Biochemist: The target is a thioredoxin family protein from Prochlorococcus, or possibly one domain of it, with this sequence: MNSEVLILYSRKGCCLCQTLEKKLSRICLDNLNPSIELTIVDIDSKTVSLDIQMKYTNEVPVIVLDSTRLLKKIELPRVSPRLKEDMLLSWIQKNLNILYKKV

The starting binder is a nanobody, numbered sequentially along its chain rather than by an antibody scheme: QVQLVESGGGLVQAGGSLRLACIASGRTSIIRMMAWFRQAPGKEREFVAAIIRSTGSTYYGESVKGRFTISRDNAKNTVYLQMNRLKPEDTAVYFCAAAKIVYSTYYLTSVYDFWGQGTQVTVSS

Predicted starting complex, target first:
């Protein structure tokens, strides 16, 4: 019922974006607490508003938590390109713990 | 391992209606987005409709907006395509597809991980 979403803002031709997309697609998001759905947004796609494209055009990749529980969208810290998949899952969980504890 | 099986295709007169079903089996918990695509002879697969599992949000191709409705039965791992006011141009093999990740580019075949075998819909004049 609660729709907790991690949004990866991404762009074709962005090597860091493609690497992060692959890592995120391989980790088991059901292992996170709370459970989080991954959405990948290509900022150049026809479904994306100009406002979003302009906001992220020089910022990708960016991970945003879109939380109905917290009623806000929160950008996560920049992800290290050297972070391995298992450490990426832990890193995400750590950030979720911090964000949801402030409630 | 996810398997998708379509049903409900057939022959219908122009102006008529059909309801397609796509039943998912296997590790269905990993599915986050489901869609219908169609392919007429000699043409590329065309996006028809998509539905997001968590939000229930729906999206439609321009040629079917207002005529087709995608819906989901949460309890049955089944997605439906209600097709109204059918036209001969709707004649195609209809494919069910499923993705493990929600994409803003839901209209691209490349983002879907699992595909059904397809069901034929034929609309006669």
């Amino acid at each position: 019922m609660n729709s907790e979403v991690l949004i990866l803002y991404s762009r074709k031709g962005c090597c860091l974006c493609q690497t992060l997309e692959k890592k995120l697609s391989r980790i088991c998001l059901d292992n996170l607490n709370p459970s989080i759905e991954l959405t990948i947004v290509d900022i150049d796609s026809k479904t994306v508003s100009l406002d979003i494209q302009m906001k992220y055009t020089n910022e990708v990749p960016v991970i945003v938590l879109d939380s109905t529980r917290l009623l806000k969208k929160i950008e996560l810290p920049r992800v290290s390109p050297r972070l391995k998949e298992d450490m990426l899952l832990s890193w995400i969980q750590k950030n979720l713990n911090i964000l949801y504890k402030k409630v | 391992q996810v398997q998708l099986v379509e049903s409900g295709g057939g022959l219908v007169q122009a102006g008529g209606s059909l309801r397609l079903a796509c039943i998912a089996s296997g590790r269905t918990s990993i599915i986050r987005m489901m869609a219908w695509f169609r392919q007429a002879p000699g043409k590329e697969r065309e996006f028809v409709a998509a539905i997001i599992r968590s939000t229930g949000s729906t999206y439609y191709g321009e040629s079917v907006k207002g005529r087709f409705t995608i819906s989901r039965d949460n309890a049955k791992n089944t997605v439906y395509l209600q097709m109204n006011r059918l036209k001969p141009e709707d004649t195609a093999v209809y494919f069910c597809a499923a993705a493990k990740i929600v994409y803003s580019t839901y209209y691209l075949t490349s983002v879907y991980d699992f595909w059904g075998q397809g069901t034929q819909v034929t609309v006669s004049s």

How does it sit?

Structural biologist: Mostly through CDR3, which lies along the target's strand from E37 to D42. The nanobody's V102 and S104 pair with that strand backbone to backbone, I101 and Y103 rest against the target's I40, and Y106 and Y107 meet the target loop around T47. From CDR1, R32 forms a salt bridge with the target's D30, and from CDR2, S54 hydrogen-bonds to its E37. All structures and outcomes here come from computation, not experiment.

Biochemist: Take R32N with S104A. Besides R32's bridge, that affects S104, which touches the target's V41 and hydrogen-bonds with I40, D42, S45 and T47. Is binding gained or reduced?

Structural biologist: Sharply reduced, in the prediction, and the variant has no reliable pose. Asparagine lacks the charge and alanine the hydroxyl, so either could be responsible.

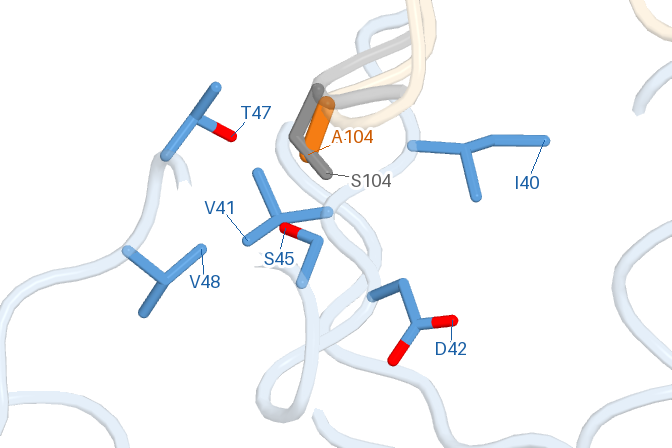
S104A laid onto the earlier pose near target I40, D42, S45 and T47, with the old side chain gray, the new one orange and target residues blue. The close-ups each come from a single predicted structure, whose polar contacts are dashed; only those that persist from model to model count as bonds in the text.

Biochemist: L108E changes a CDR3 leucine with no lasting target contact. How does that variant bind compared with the baseline?

Structural biologist: More tightly, as modelled, so it becomes the baseline. E108 forms a salt bridge with the target's loop residue K12, probably putting an idle position to use. The nanobody's T105 also settles against the target's D42, while V102 leaves E37.

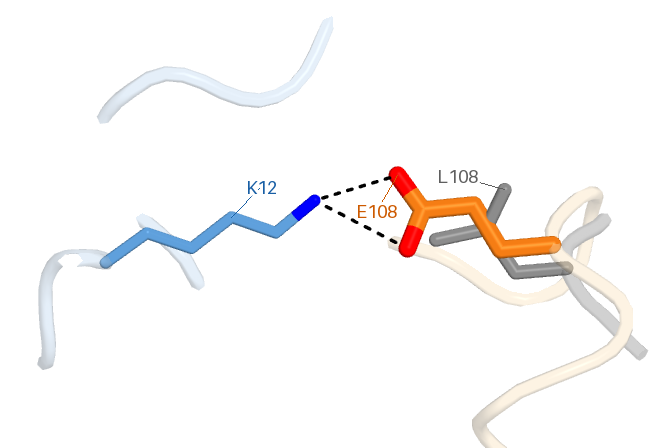
L108E with the target's K12.

Biochemist: S104 has its hydrogen-bond network, and Y107 lies against the target's K46 and T47, bonding to the K46 backbone. Are S104Y and Y107D likely to reinforce the interaction?

Structural biologist: No, they likely undermine it severely, and no dependable pose emerges. Tyrosine may be too bulky for the serine's place, while aspartate gives up the ring's packing surface.

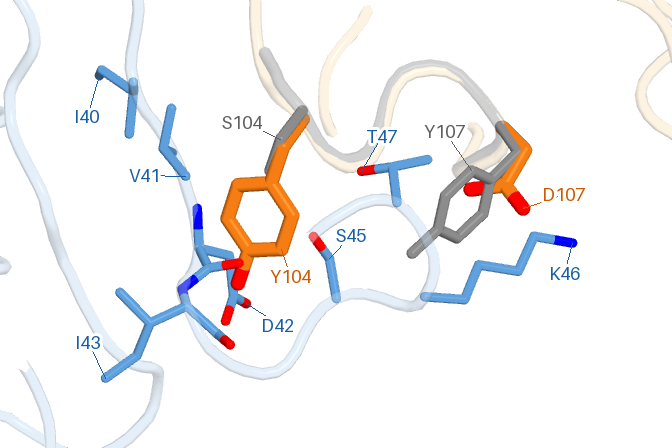
S104Y and Y107D laid onto the earlier pose, near target I40, D42, K46 and T47.

Biochemist: Y103 leans on the target's I40, and T105 on its D42 and S45. Should Y103R with T105D be avoided?

Structural biologist: No, the pair boosts predicted binding and is carried forward. R103 keeps the I40 contact and adds a salt bridge to E21 on a target helix. D105 takes over the target's K12 from E108, though it sits near the like-charged D42. Matching these charges plausibly outweighs that repulsion.

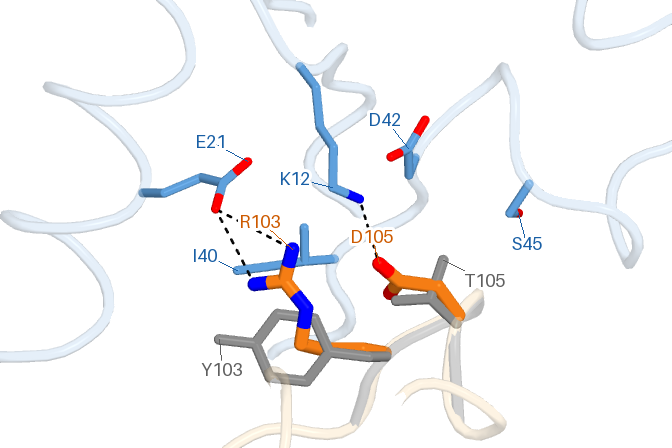
Y103R and T105D among target K12, E21, I40 and D42.

Biochemist: Now S54M with I101Y. S54 only grazes the target's M1 and E37 at this point, while I101 nestles against S25, L38 and I40. Is binding gained or reduced?

Structural biologist: Reduced, by the computation. M54 rests on the target's E37, and Y101 keeps isoleucine's partners. The ring may fit less well, but the contacts don't explain the drop.

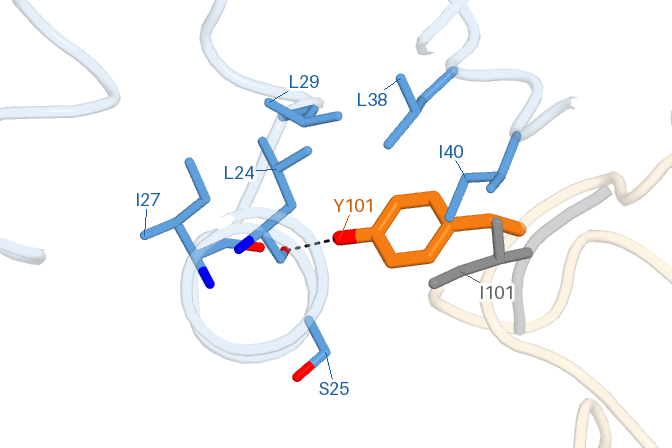
I101Y beside target S25, L38 and I40.

Biochemist: R103 bridges to the target's E21 and touches I40. How does R103H compare with the baseline?

Structural biologist: It is predicted to bind far more weakly. Histidine retains I40 but loses E21, and hydrogen bonds around the target's S45 rearrange. Being shorter and mostly uncharged, it probably can't replace arginine's salt bridge.

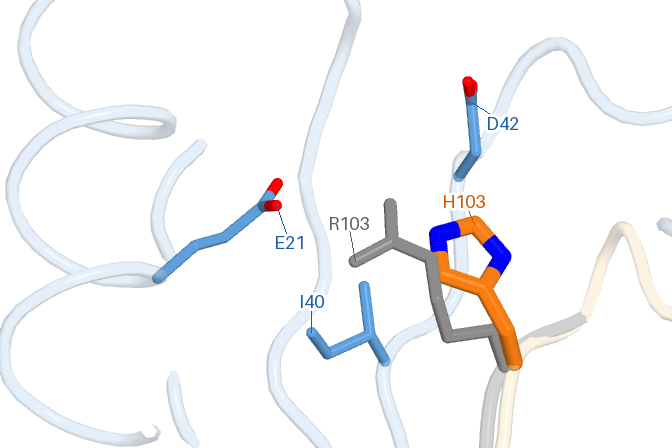
R103H near target E21, I40 and D42.

Biochemist: Y107 still lies on the target's K46 and T47, with its bond to the K46 backbone. Is Y107T likely to reinforce the interaction?

Structural biologist: No, it likely undermines it badly. T107 makes no lasting contact, and a bridge that the baseline's R32 makes to the target's E37 disappears too. Threonine has a hydroxyl, but apparently this loop calls for tyrosine's reach and broad surface.

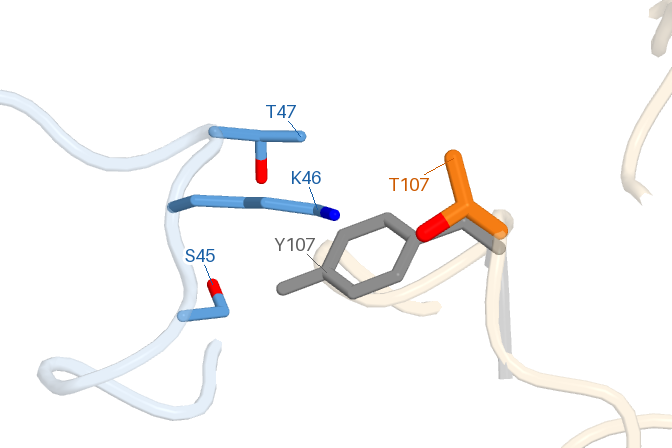
Y107T by target S45, K46 and T47.

Biochemist: Consider R32M, I101D and R103G. The arginines bridge to the target's D30, E37 and E21, and I101 covers its S25, L38 and I40. Should these be avoided?

Structural biologist: Yes, predicted binding drops steeply, with no trustworthy pose. Both positive charges go and an acid replaces a hydrophobic contact, so there are several plausible causes.

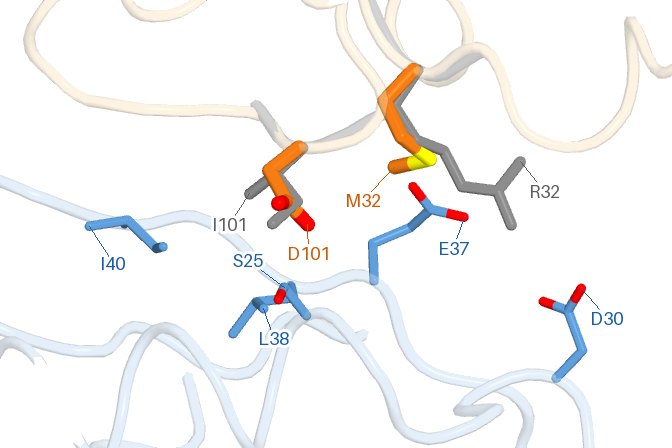
R32M and I101D laid onto the earlier pose, near target D30, E37, L38 and I40.

Biochemist: T55, in CDR2, has no regular partner, whereas R103 has the target's E21 and I40. Is binding gained or reduced with T55Y and R103V?

Structural biologist: Greatly reduced, as computed, and the placement is uncertain. Valine cannot make the E21 bridge, which fits the histidine result, though Y55 may contribute.

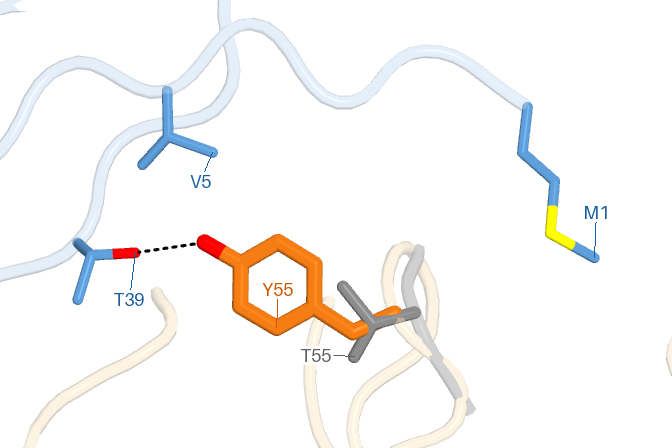
T55Y near target M1, V5 and T39.

Biochemist: Try T55Y with I101L and D105K. T55 is free, I101 sits on the target's S25, L38 and I40, and D105 pairs with K12 beside D42. How does this compare?

Structural biologist: Modelled binding is much weaker, despite new contacts. Y55 reaches the target's S3, E4 and E37, L101 trades L38 for L24, and K105 bridges to D42 instead of K12. The nanobody's R53 gains D30, but R32 loses E37, and S104 and Y106 lose T47. Those disturbed contacts may matter more than the additions.

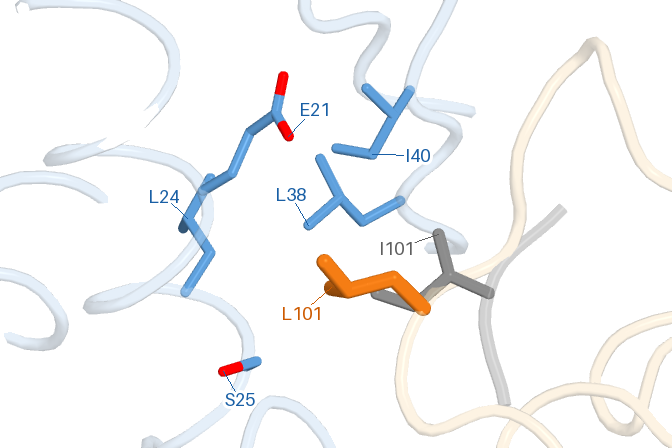
I101L among target L24, S25, L38 and I40.

Biochemist: R32 pairs with the target's D30 and E37, while R53 in CDR2 has no stable partner. Are R32L and R53K likely to reinforce the interaction?

Structural biologist: No, they likely weaken it a great deal. Neither new residue holds on to the target. Losing R32's bridges is the simpler explanation, though that swap isn't isolated.

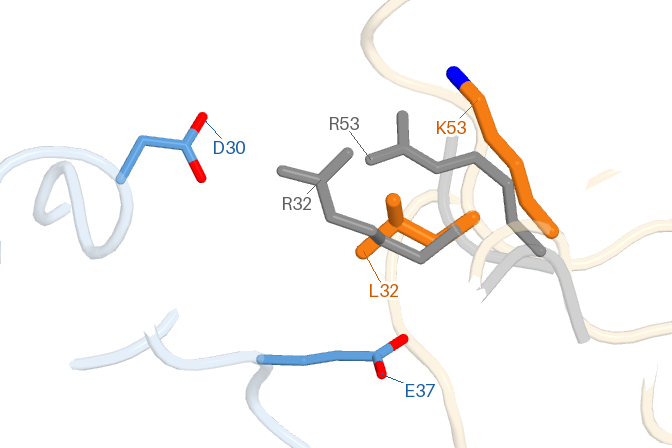
R32L and R53K with target D30 and E37.

Biochemist: What about R32N, R103K and Y107W, at the residues holding the target's D30 and E37, its E21 and I40, and its K46 and T47? Should they be avoided?

Structural biologist: As a set, yes. Expected binding falls heavily, and the pose is unresolved. Lysine keeps a charge and tryptophan a ring, but with R32 also gone, neither can be judged individually.

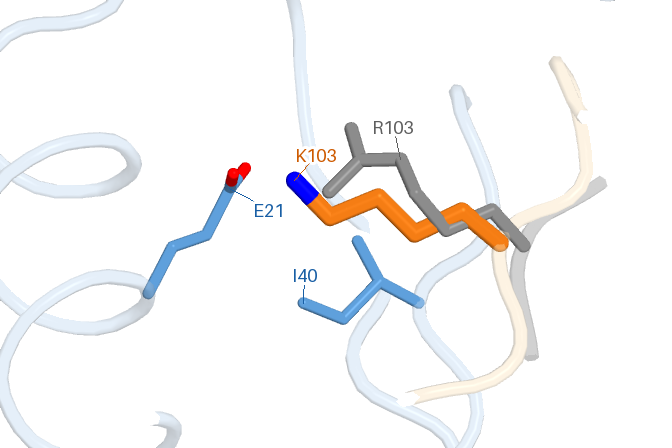
R103K near target E21 and I40.

Biochemist: Then R32L with I101Y, changing the partners of the target's D30 and E37 and of its S25, L38 and I40. Is binding gained or reduced?

Structural biologist: Strongly reduced, the prediction says. L32 merely brushes the target's E37 and L38. Y101 keeps the packing and bonds to the S25 backbone, and E108 regains the target's K12, but these seemingly can't offset the missing arginine bridges.

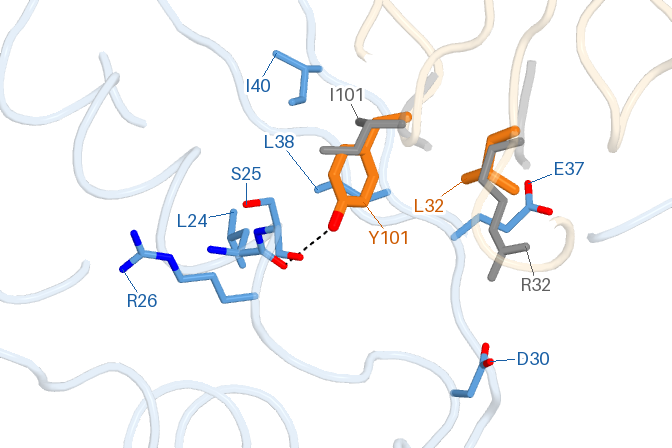
I101Y and R32L near target S25, D30, E37, L38 and I40.

Biochemist: I101 and R103 share the target's I40, with I101 also on S25 and L38, and R103 on E21. How do I101V and R103P together compare with the baseline?

Structural biologist: Predicted binding is far weaker, without a convincing pose. Valine offers less surface. Proline removes the charge and may distort the backbone between the strand-pairing residues 102 and 104.

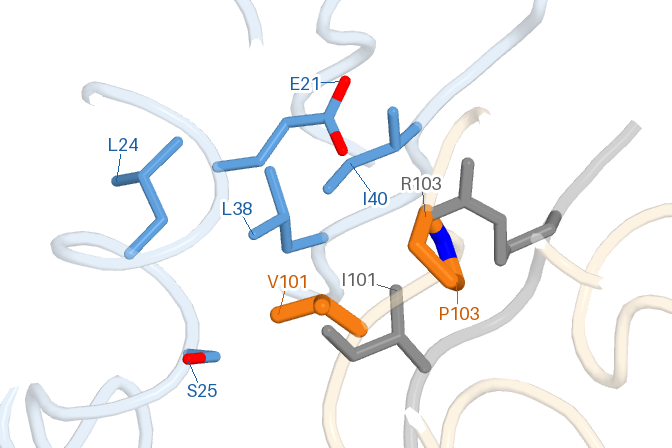
I101V and R103P near target E21, S25, L38 and I40.

Biochemist: Is I101M alone likely to reinforce the interaction at that patch of target S25, L38 and I40?

Structural biologist: No, it likely leaves it about as is, and the baseline keeps isoleucine. Methionine touches the same residues, suggesting that a flexible hydrophobic chain of similar size can do the job.

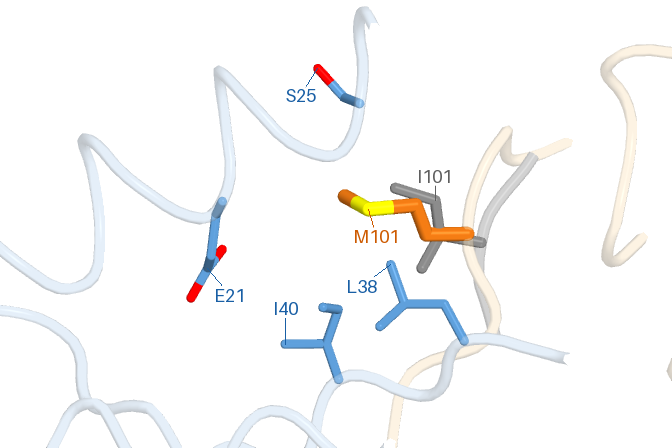
I101M beside target S25, L38 and I40.

Biochemist: In CDR2, S54 skims the target's M1 and E37, and T55 has no consistent contact. Should S54D with T55D be avoided?

Structural biologist: Yes, computed binding drops markedly, and no pose is credible. Added acids near the target's E37 could repel it, so even lightly engaged positions may be sensitive to charge.

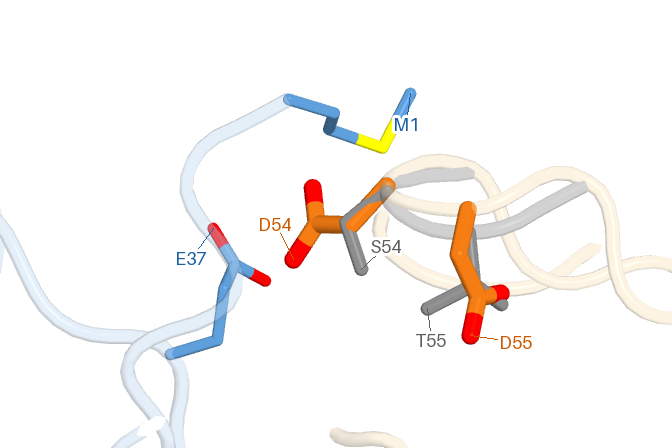
S54D and T55D laid onto the earlier pose, near target M1 and E37.

Biochemist: Take I52D, V102K and D113Q. I52 in CDR2 and D113 in CDR3 have no persistent contacts. V102 touches the target's T39 and pairs with the I40 backbone. Is binding gained or reduced?

Structural biologist: Gained, in the prediction, and all three swaps enter the baseline. K102 keeps the backbone pairing but loses T39, while D52 and Q113 stay unengaged. Y107 adds the target's S45, R32 loses D30, and R103 comes near the like-charged K12. These contacts don't explain the gain, and no single swap can take the credit.

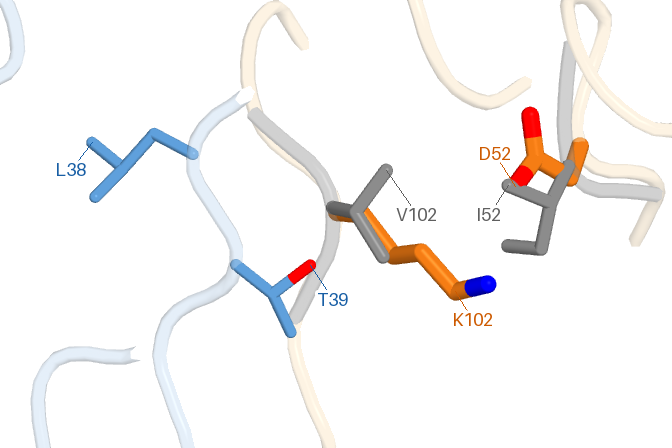
V102K and I52D with target L38 and T39.

Biochemist: R103 now sits near the target's K12 while holding E21 and I40. How does R103Y, restoring the original residue, compare with this baseline?

Structural biologist: It is expected to bind much more weakly. Tyrosine keeps I40 and removes the like-charge pairing, but forfeits E21. R32 gains contacts with the target's E37 and L38, and the S45 hydrogen bond passes from S104 to Y107. As with histidine, the lost bridge seems decisive.

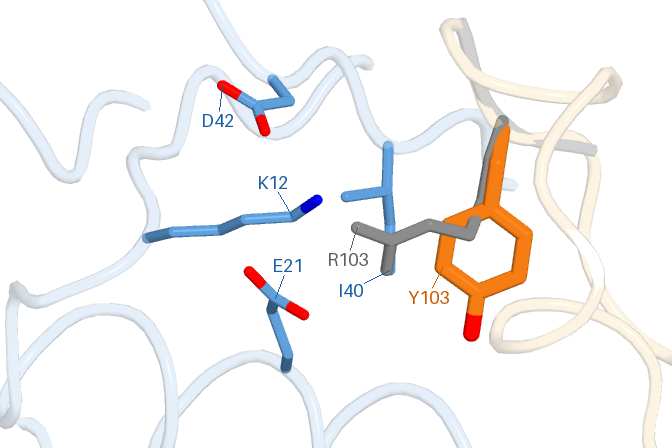
R103Y among target K12, E21, I40 and D42.

Biochemist: S54 just reaches the target's E37, I101 covers S25, L38 and I40, and Y107 spans S45 to T47. Are S54N, I101E and Y107V likely to reinforce the interaction?

Structural biologist: No, they likely undermine it severely, leaving the pose in doubt. Glutamate puts charge on a largely hydrophobic patch, and valine, like threonine, is probably too short at 107.

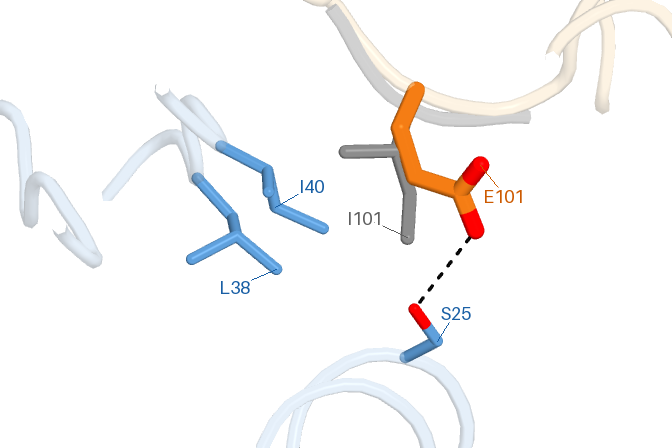
I101E laid onto the earlier pose, near target S25, L38 and I40.

Biochemist: Which design comes out best overall?

Structural biologist: The one carrying I52D, V102K, Y103R, T105D, L108E and D113Q. It is predicted to bind far better than the start, with a confidently modelled interface. Its sequence is: QVQLVESGGGLVQAGGSLRLACIASGRTSIIRMMAWFRQAPGKEREFVAAIDRSTGSTYYGESVKGRFTISRDNAKNTVYLQMNRLKPEDTAVYFCAAAKIKRSDYYETSVYQFWGQGTQVTVSS

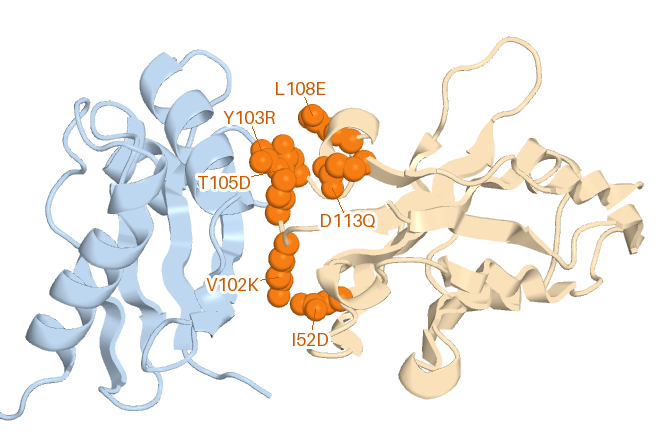
The final complex, with the target pale blue, the nanobody pale orange and side chains that differ from the start as orange spheres.

Biochemist: So what does this target want from a binder?

Structural biologist: The predictions favor a CDR3 that pairs with the target's I40 backbone through positions 102 and 104. Around that, they favor isoleucine or methionine at 101 for the target's L38 and I40, arginine at 103 for its E21, and tyrosines at 106 and 107 for its T47 loop. An acid facing the target's K12 appears useful, first supplied by E108 and then by D105. Serine at 104 and arginine at 32, facing the target's E37, look worth keeping, although neither is swapped alone.

The clearest things to avoid are trading R103 for histidine or tyrosine and shrinking Y107. Acids at 101, or at 54 and 55, also look unfavorable, though that evidence comes from combined swaps. Extra contacts elsewhere are no guarantee of better predicted binding when these central ones are disturbed.